# A minibinder on the strands of a Halobacillus DUF3221 protein

The surface that the binder covered was made mostly of β-strands, bordered by loops and a short helical stretch. It belonged to a DUF3221 domain-containing protein from Halobacillus, and the sequence used may be only one domain of that protein. The binder, 67 residues long, met this surface with both its backbone and its side chains.

Target sequence: MKHTLLSAFIFILLTGCQHPSVVDVIEDGHSSSMEVTEVVDVTDFGDAKMVLYLTDQEGVNIKVSALVKKWHGWDLRSTTGFSASENELYARHSRWRVLPEEDPFNVLYGMVNSREVDSIEVETDDGYRQIPLHDTGVGRIFYAPNNAPPVRALDQEGNVLYEEDLSG

Starting binder: QEFYGSLILFKRKGAKKPPETLETTKKTTIEINKKGRKVLIINTIVIFRNSDGEIKIVFLQDPIVYD

This is the structural model for those sequences.
């Protein structure tokens, strides 16, 4: 009797605590040759996670993945990415539906190679807000989940160095 | 549209000309992931001239659609 209860208790503890890592979920959802080399940021949005990470995949080094909550854990929903570039500043805006019945998620992310740039700002309903720069193995990266353009870059003194081209 | 992805081009303050996209090439492939699911991969090569007049190439990957 006691042996059975102890064994069941141990078994429950071992099976009930498994939670695949963000890296495991991402790698299982991609080709067998893709490996995550660095997780830069994980942002939670209730039933979704937005993950900024680097890979050792040739040609596309910087990726953002959306994970969605399932009863068994997290599942990979979508991925967007770009290669590192020599340009002083560039960015991407990606928009896709991650959660059913909700508005598409916006993702702003990019790379800062200019040493003159101190900060990146995104325009919101309340004006421009600063977004974080991340020091990584491939350079300085900015990332703003659930944000849309326009975006601008400032120097250490707060002067605008770069503005999104709005001609049109 | 379920997916939208664009390269944001910047103009350096004081530059005489705006940046310009010169060419965009897209190639779609389908791969099978470790769980046996089909993964649609859209690969994009963008060639643009920045506001300093320099020709640049960026490789984009968008989107990977999962069932």

Nothing here was measured, and every structure and every effect on binding was a prediction. Each round applied one or more replacements to the current lead, the best design up to that point. Replacements always refer to binder residues.

## Round 1: K11Y+F48L

Lys11, in the binder's second strand, made a backbone hydrogen bond with target Glu163, and Phe48, in the fourth strand, rested against target Asn87. The predicted effect of K11Y+F48L on binding was favorable, and this variant became the current lead.

Tyr11 kept the backbone bond, while Leu48 lay against target Tyr90 instead of Asn87. Binder Val58 gained contact with target Phe82, and binder Pro63 reached target His30 and paired with the backbone of Thr79. A smaller side chain at position 48 may have let the nearby fifth strand settle, but this round could not separate the two replacements.

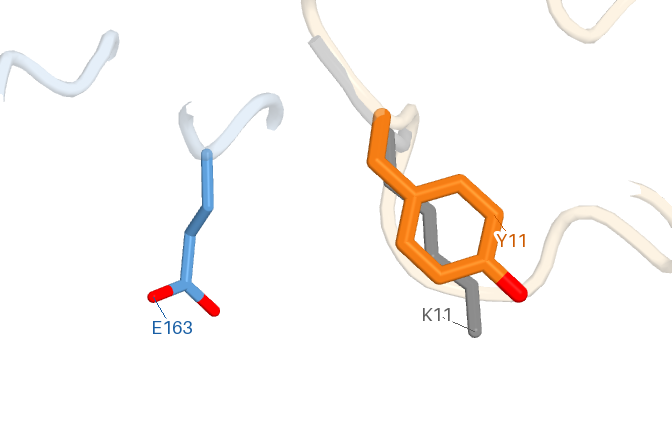
Close-up of K11Y beside target Glu163, with the old side chain in gray, the new one in orange and target residues in blue. Dashes in these pictures mark polar contacts in a single prediction; the text goes by what most predictions agree on, which may be fewer bonds.

## Round 2: F59K

Phe59, in the fifth strand, hydrogen-bonded to target Ser83 through its backbone and also packed against it. When F59K was modeled, it appeared to impair binding to the target.

Lys59 preserved the hydrogen bonds but not the packing, and binder Val58 came away from target Phe82. A flexible, charged chain was probably a poorer support for this stretch than an aromatic ring.

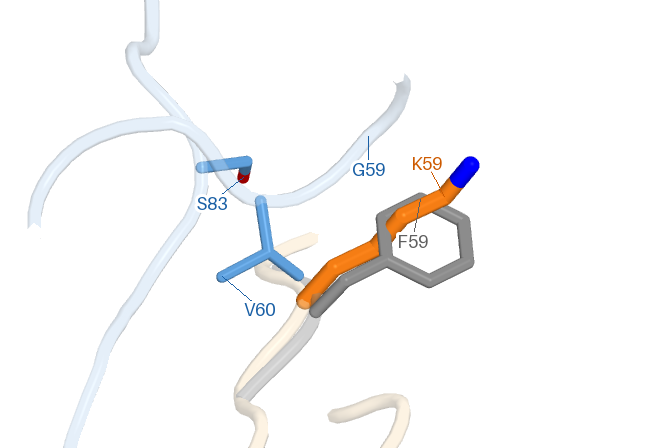
Close-up of F59K with target Gly59, Val60 and Ser83.

## Round 3: G5E+V65W

Gly5, in the first strand, only grazed target Arg92, His93 and Ser94. Val65, in the fifth, packed against target Leu76 and Arg77 and bonded to Arg77 through its backbone. Predicted binding after G5E+V65W was worse than that of the current lead.

Glu5 formed hydrogen bonds to target Thr80 and Ser94 and leaned on Arg92. Trp65, however, held no lasting contact, and binder Pro63 lost target His30 and Thr79. The end of the fifth strand seemed to have loosened, although either replacement could have contributed.

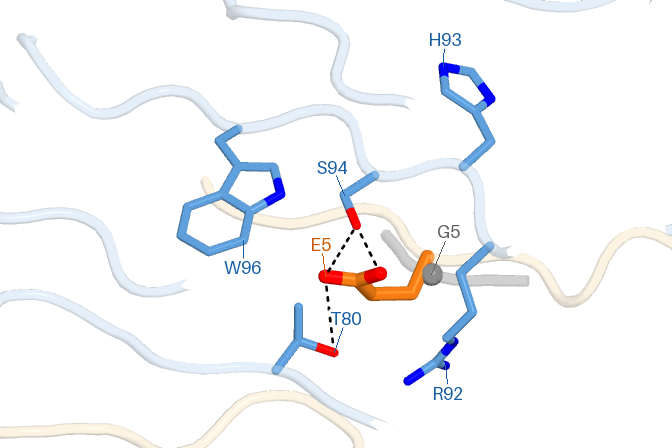
Close-up of G5E with target Thr80, Arg92, His93, Ser94 and Trp96.

## Round 4: N33D+V65I

Asn33, in the third strand, hydrogen-bonded to the backbone of target Gly29 and touched Gly29 and His30. Val65 sat against target Leu76 and Arg77. In the prediction, the N33D+V65I variant seemed to bind far less strongly than the current lead.

Asp33 retained only the packing on Gly29, and the salt bridge from binder Arg37 to target Asp75 disappeared. Ile65, like tryptophan before it, made no stable contact. This suggested little room beyond valine at that position, though neither larger residue was tried alone.

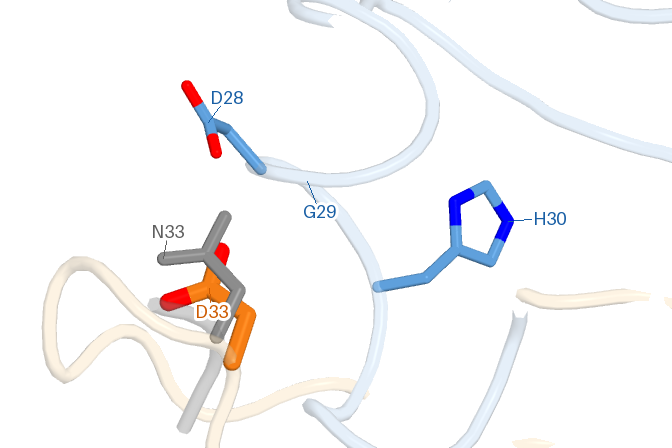
Close-up of N33D with target Asp28, Gly29 and His30.

## Round 5: D62L

Asp62, in the fifth strand, made a hydrogen bond to target Thr80 and a salt bridge with target Arg92. For binding to the target, D62L was computed to be unfavorable.

Leu62 merely brushed Thr79, Thr80 and Arg92 of the target. Farther away, binder Lys35 and Arg37 lost their salt bridges to target Asp75. A carboxylate suits a site that offers a hydroxyl and a positive charge, and leucine probably failed because it could satisfy neither.

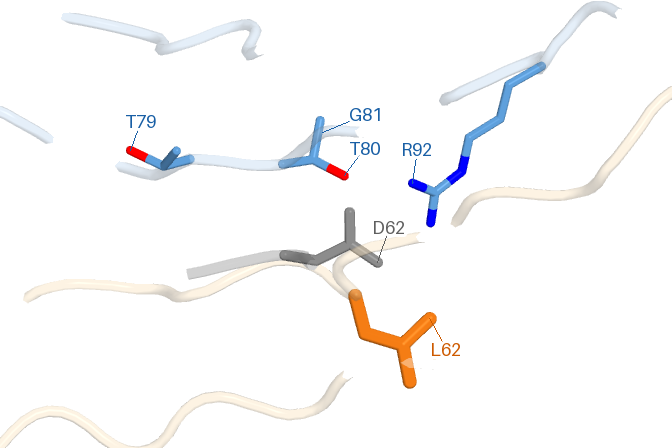
Close-up of D62L with target Thr79, Thr80, Gly81 and Arg92.

## Round 6: Q61Y

Gln61, also in the fifth strand, was held only by a backbone hydrogen bond with target Gly81. The model of Q61Y appeared to show enhanced binding, and this variant became the current lead, carrying K11Y+F48L with it.

Tyr61 kept the backbone bond and laid its ring against target His30 and Lys63. A broad aromatic side chain can rest on both a histidine ring and the hydrocarbon part of a lysine, and this added packing was the likely source of the gain.

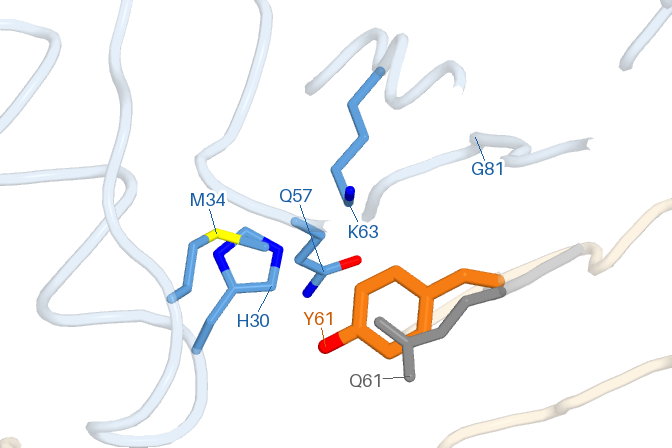
Close-up of Q61Y with target His30, Met34, Gln57, Lys63 and Gly81.

## Round 7: K34R

Lys34, in the loop after the binder's third strand, lay against target Asp28. Binding after K34R was expected to be worse than that of the current lead.

Arg34 packed against target Glu27 and Asp28 and made hydrogen bonds with the backbones of target Glu27, Asp28 and Met34. The charge was conserved and the contacts looked richer, so they did not explain the decline.

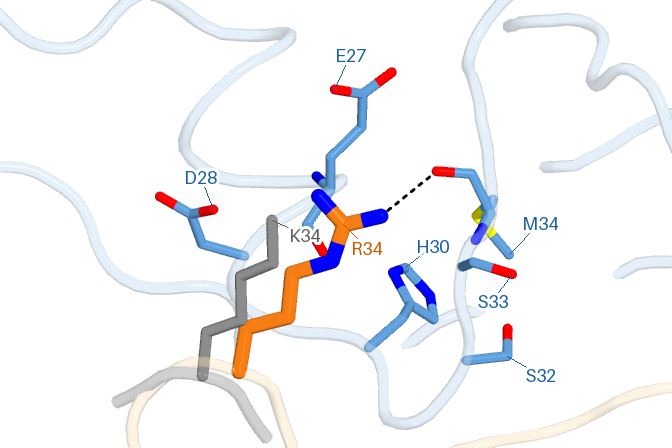
Close-up of K34R with target Glu27, Asp28, His30, Ser32, Ser33 and Met34.

## Round 8: Y61Q+P63I

Tyr61 rested on target His30 and Lys63. Binder Pro63, along the same strand, touched target His30 and Thr79 and paired with the Thr79 backbone. The modeled Y61Q+P63I variant seemed to bind about as strongly as the current lead, which stayed in place.

Both positions let go of His30. Gln61 instead touched target Val60 and made hydrogen bonds with target Lys63 and Arg92, while Ile63 kept the hold on Thr79. These polar contacts, or isoleucine's preference for strands, may have offset the loss of the ring.

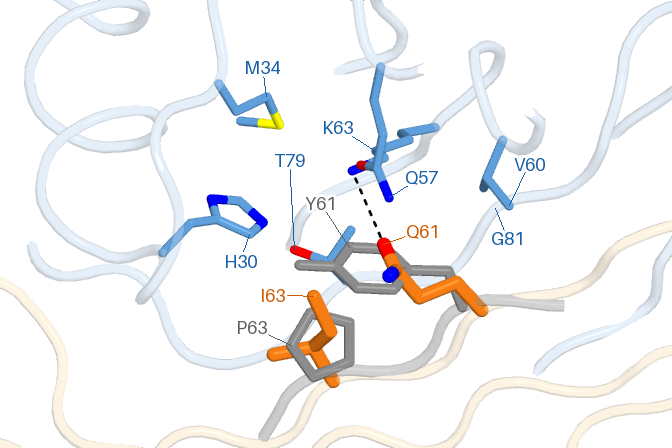
Close-up of Y61Q+P63I with target His30, Val60, Lys63, Thr79 and Gly81 among the residues drawn.

## Round 9: K35Y

Lys35, in the same loop as Lys34, formed a salt bridge with target Asp75. K35Y had essentially no predicted effect on binding and was not carried forward.

Tyr35 gave up the bridge and packed against target Asp28. Binder Lys56 gained a salt bridge with target Glu86 and binder Val39 reached target Ser31, while Tyr61 left target His30. The gains and losses apparently balanced.

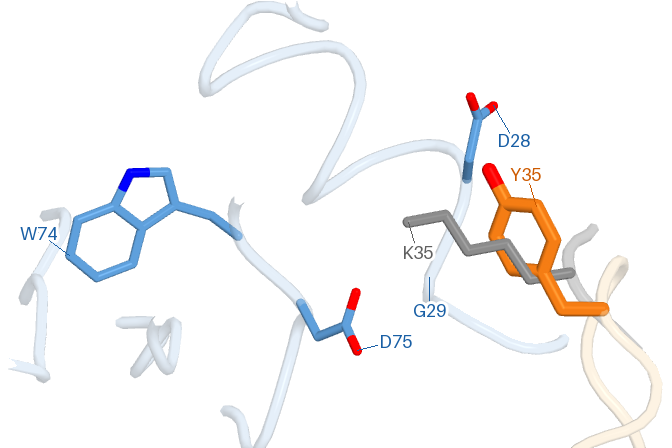
Close-up of K35Y with target Asp28, Gly29, Trp74 and Asp75.

## Round 10: G5S+K34S

Gly5 made only glancing contact with target Arg92, His93 and Ser94, and Lys34 touched target Asp28. Modeled together, G5S+K34S appeared to weaken binding.

Ser5 hydrogen-bonded to target Arg92, Ser94 and the His93 backbone. Ser34 traded its packing for bonds to the backbones of target Asp28 and His30. As in earlier rounds at these positions, new hydrogen bonds came without any predicted benefit. The contacts left the cause unclear, and neither replacement could be singled out.

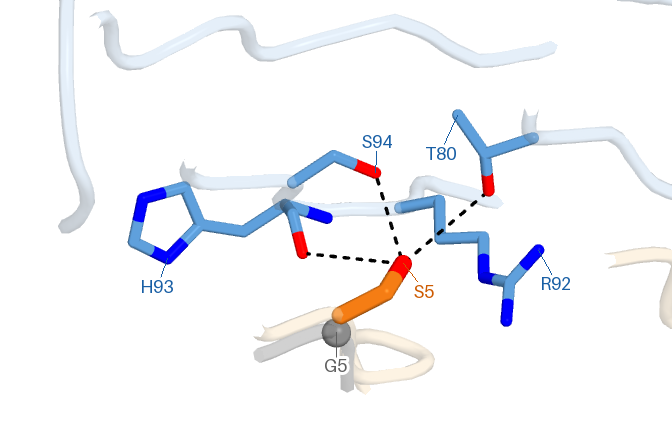
Close-up of G5S with target Thr80, Arg92, His93 and Ser94.

## Round 11: S6G

Ser6, in the first strand, paired with the backbone of target His93. Computed binding after S6G fell below that of the current lead.

Gly6 made the same bond, but binder Phe3 lost contact with target Thr80. Glycine makes a backbone more flexible and is generally a poor strand former, so it may have left this segment less well ordered for pairing.

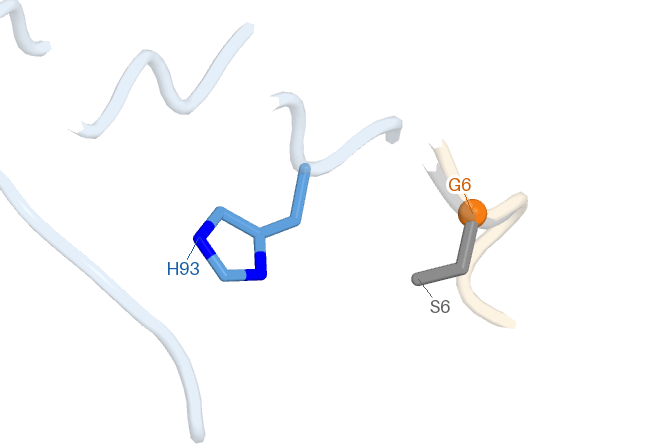
Close-up of S6G with target His93.

## Round 12: E2D+Y11K

Glu2, in the binder's N-terminal loop, hardly touched target Arg95, Trp96 and Arg97, and Tyr11 made its backbone bond with target Glu163. The E2D+Y11K variant was predicted to bind about as strongly as the current lead and did not replace it.

Asp2 gained a salt bridge and a backbone bond with target Arg97, and Lys11 kept the bond to Glu163. Position 11 appeared to work through its backbone with either side chain, although a gain from Asp2 could have masked a loss there.

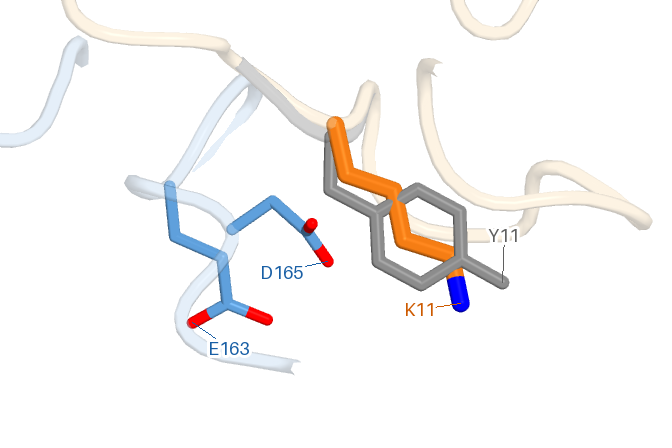
Close-up of Y11K with target Glu163 and Asp165.

## Round 13: N33D

Asn33 still bonded to the backbone of target Gly29 and packed against Gly29 and His30. On its own, N33D was unfavorable for predicted binding.

Asp33 kept the packing but lost the hydrogen bond. Asparagine's amide can donate to a backbone carbonyl, which a charged aspartate cannot, and target Asp28 may also have repelled the new charge. The steeper drop in round 4 suggested that V65I had added harm, though that round used an earlier lead.

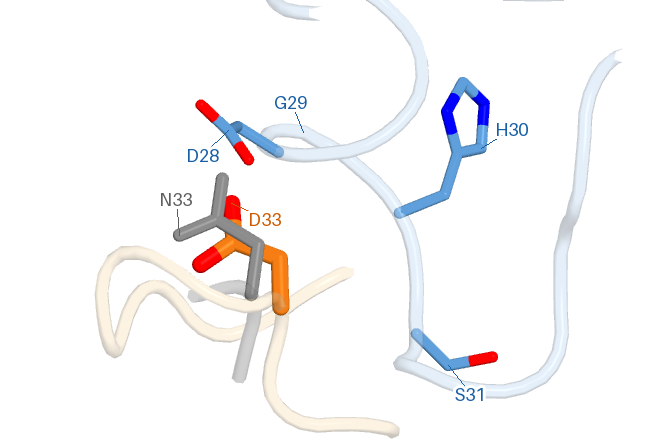
Close-up of N33D with target Asp28, Gly29, His30 and Ser31.

## Round 14: I8P

Ile8, in the loop after the first strand, paired with the backbone of target Ala91 and packed against Ala91, Arg92, Val151 and Glu164. Once modeled, I8P appeared to impair binding severely.

Pro8 touched only Glu164, and binder Phe3 and Tyr4 lost target Thr80 and His93, respectively. Proline lacks a backbone NH and has less reach than isoleucine, so it probably removed a strand bond and a hydrophobic anchor at once.

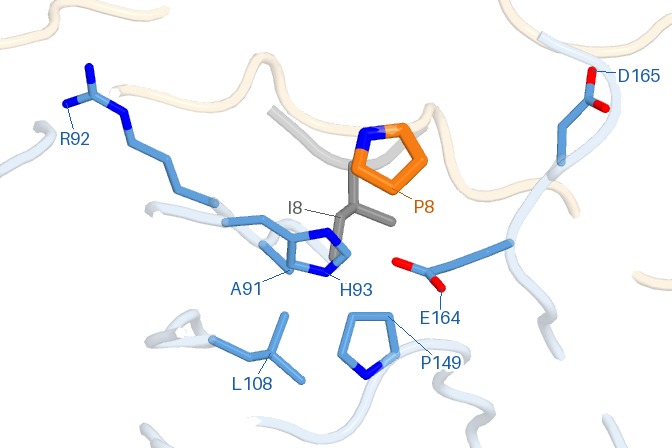
Close-up of I8P with target Ala91, Arg92, His93, Leu108, Pro149, Glu164 and Asp165.

## Round 15: E2D+L48F

Glu2 sat loosely by target Arg95, Trp96 and Arg97, and Leu48 had no persistent target contact in the current lead. Predicted binding after E2D+L48F was weaker than that of the current lead.

Asp2 again bridged to target Arg97, and Phe48 returned to target Asn87. Binder Val58 lost target Phe82, binder Pro63 lost its backbone bond with target Thr79, and Val65 left target Leu76, partly reversing round 1. Since E2D had been tolerated alongside Y11K, phenylalanine was the likelier cause, perhaps by displacing the fifth strand.

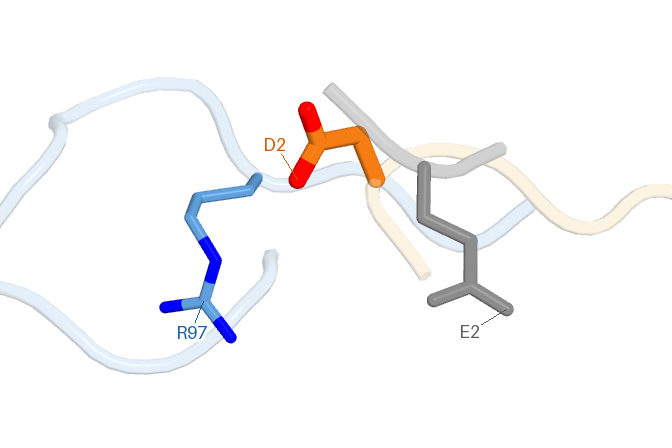
Close-up of E2D with target Arg97.

## Round 16: L60V

Leu60, in the fifth strand, packed against target Arg92. In the model, the L60V variant seemed to bind much less strongly than the current lead.

Val60 only skimmed target Gly81, Phe82 and Arg92, and binder Val65 lost its packing on target Arg77. Valine is hydrophobic too, but it was probably too short to reach the arginine and fill the space that leucine had occupied.

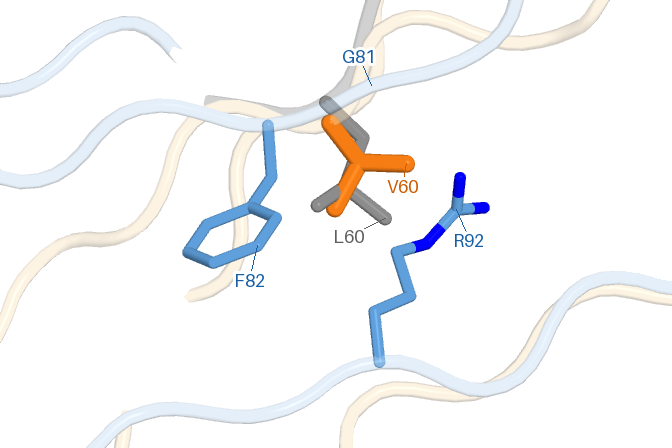
Close-up of L60V with target Gly81, Phe82 and Arg92.

## The resulting design: K11Y+F48L+Q61Y

The best design overall came from round 6. It was predicted to bind better than the starting binder, and its interface was modeled with confidence.

Final binder: QEFYGSLILFYRKGAKKPPETLETTKKTTIEINKKGRKVLIINTIVILRNSDGEIKIVFLYDPIVYD

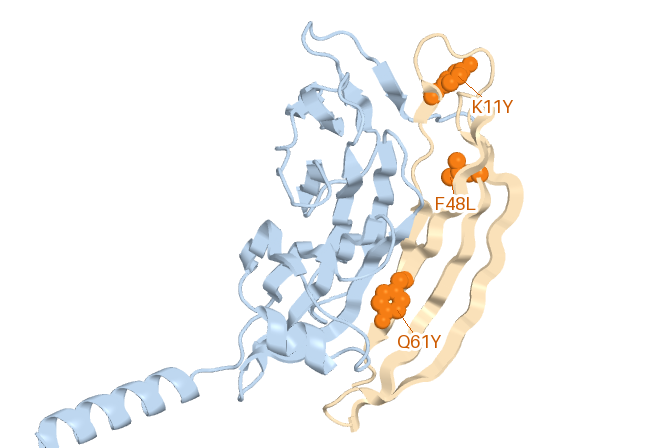
The whole final complex, with the target in pale blue, the binder in pale orange and the side chains that differ from the start as orange spheres.

## What the predictions favored on this target

The predictions favored a binder that paired its backbone along several target strands. Binder Tyr4, Ser6 and Ile8 followed target Arg95, His93 and Ala91, and binder residues 9, 11 and 13 followed target Asp165, Glu163 and Leu161. The fifth strand ran along the target from Ser83 to Arg77. Glycine at position 6 and proline at position 8 were disfavored.

Among the binder's side chains, the clearest needs were a hydrophobic anchor such as Ile8 and the reach of Leu60, both against target Arg92. The models also favored an acid at 62 for that arginine, an amide at 33 for the target Gly29 backbone, phenylalanine over lysine at 59, and tyrosine at 61 against target His30 and Lys63. Binder Phe3, Phe10 and Arg12 made further side-chain contacts but were never varied.

Paired replacements pointed less firmly to leucine at 48, nothing larger than valine at 65, and keeping Gly5. Lysine was preferred to arginine at 34, while positions 2, 11, 35 and 63 seemed more tolerant. Extra polar contacts alone did not reliably improve predicted binding, and the changes most worth avoiding were those that broke strand pairing or shortened a hydrophobic anchor.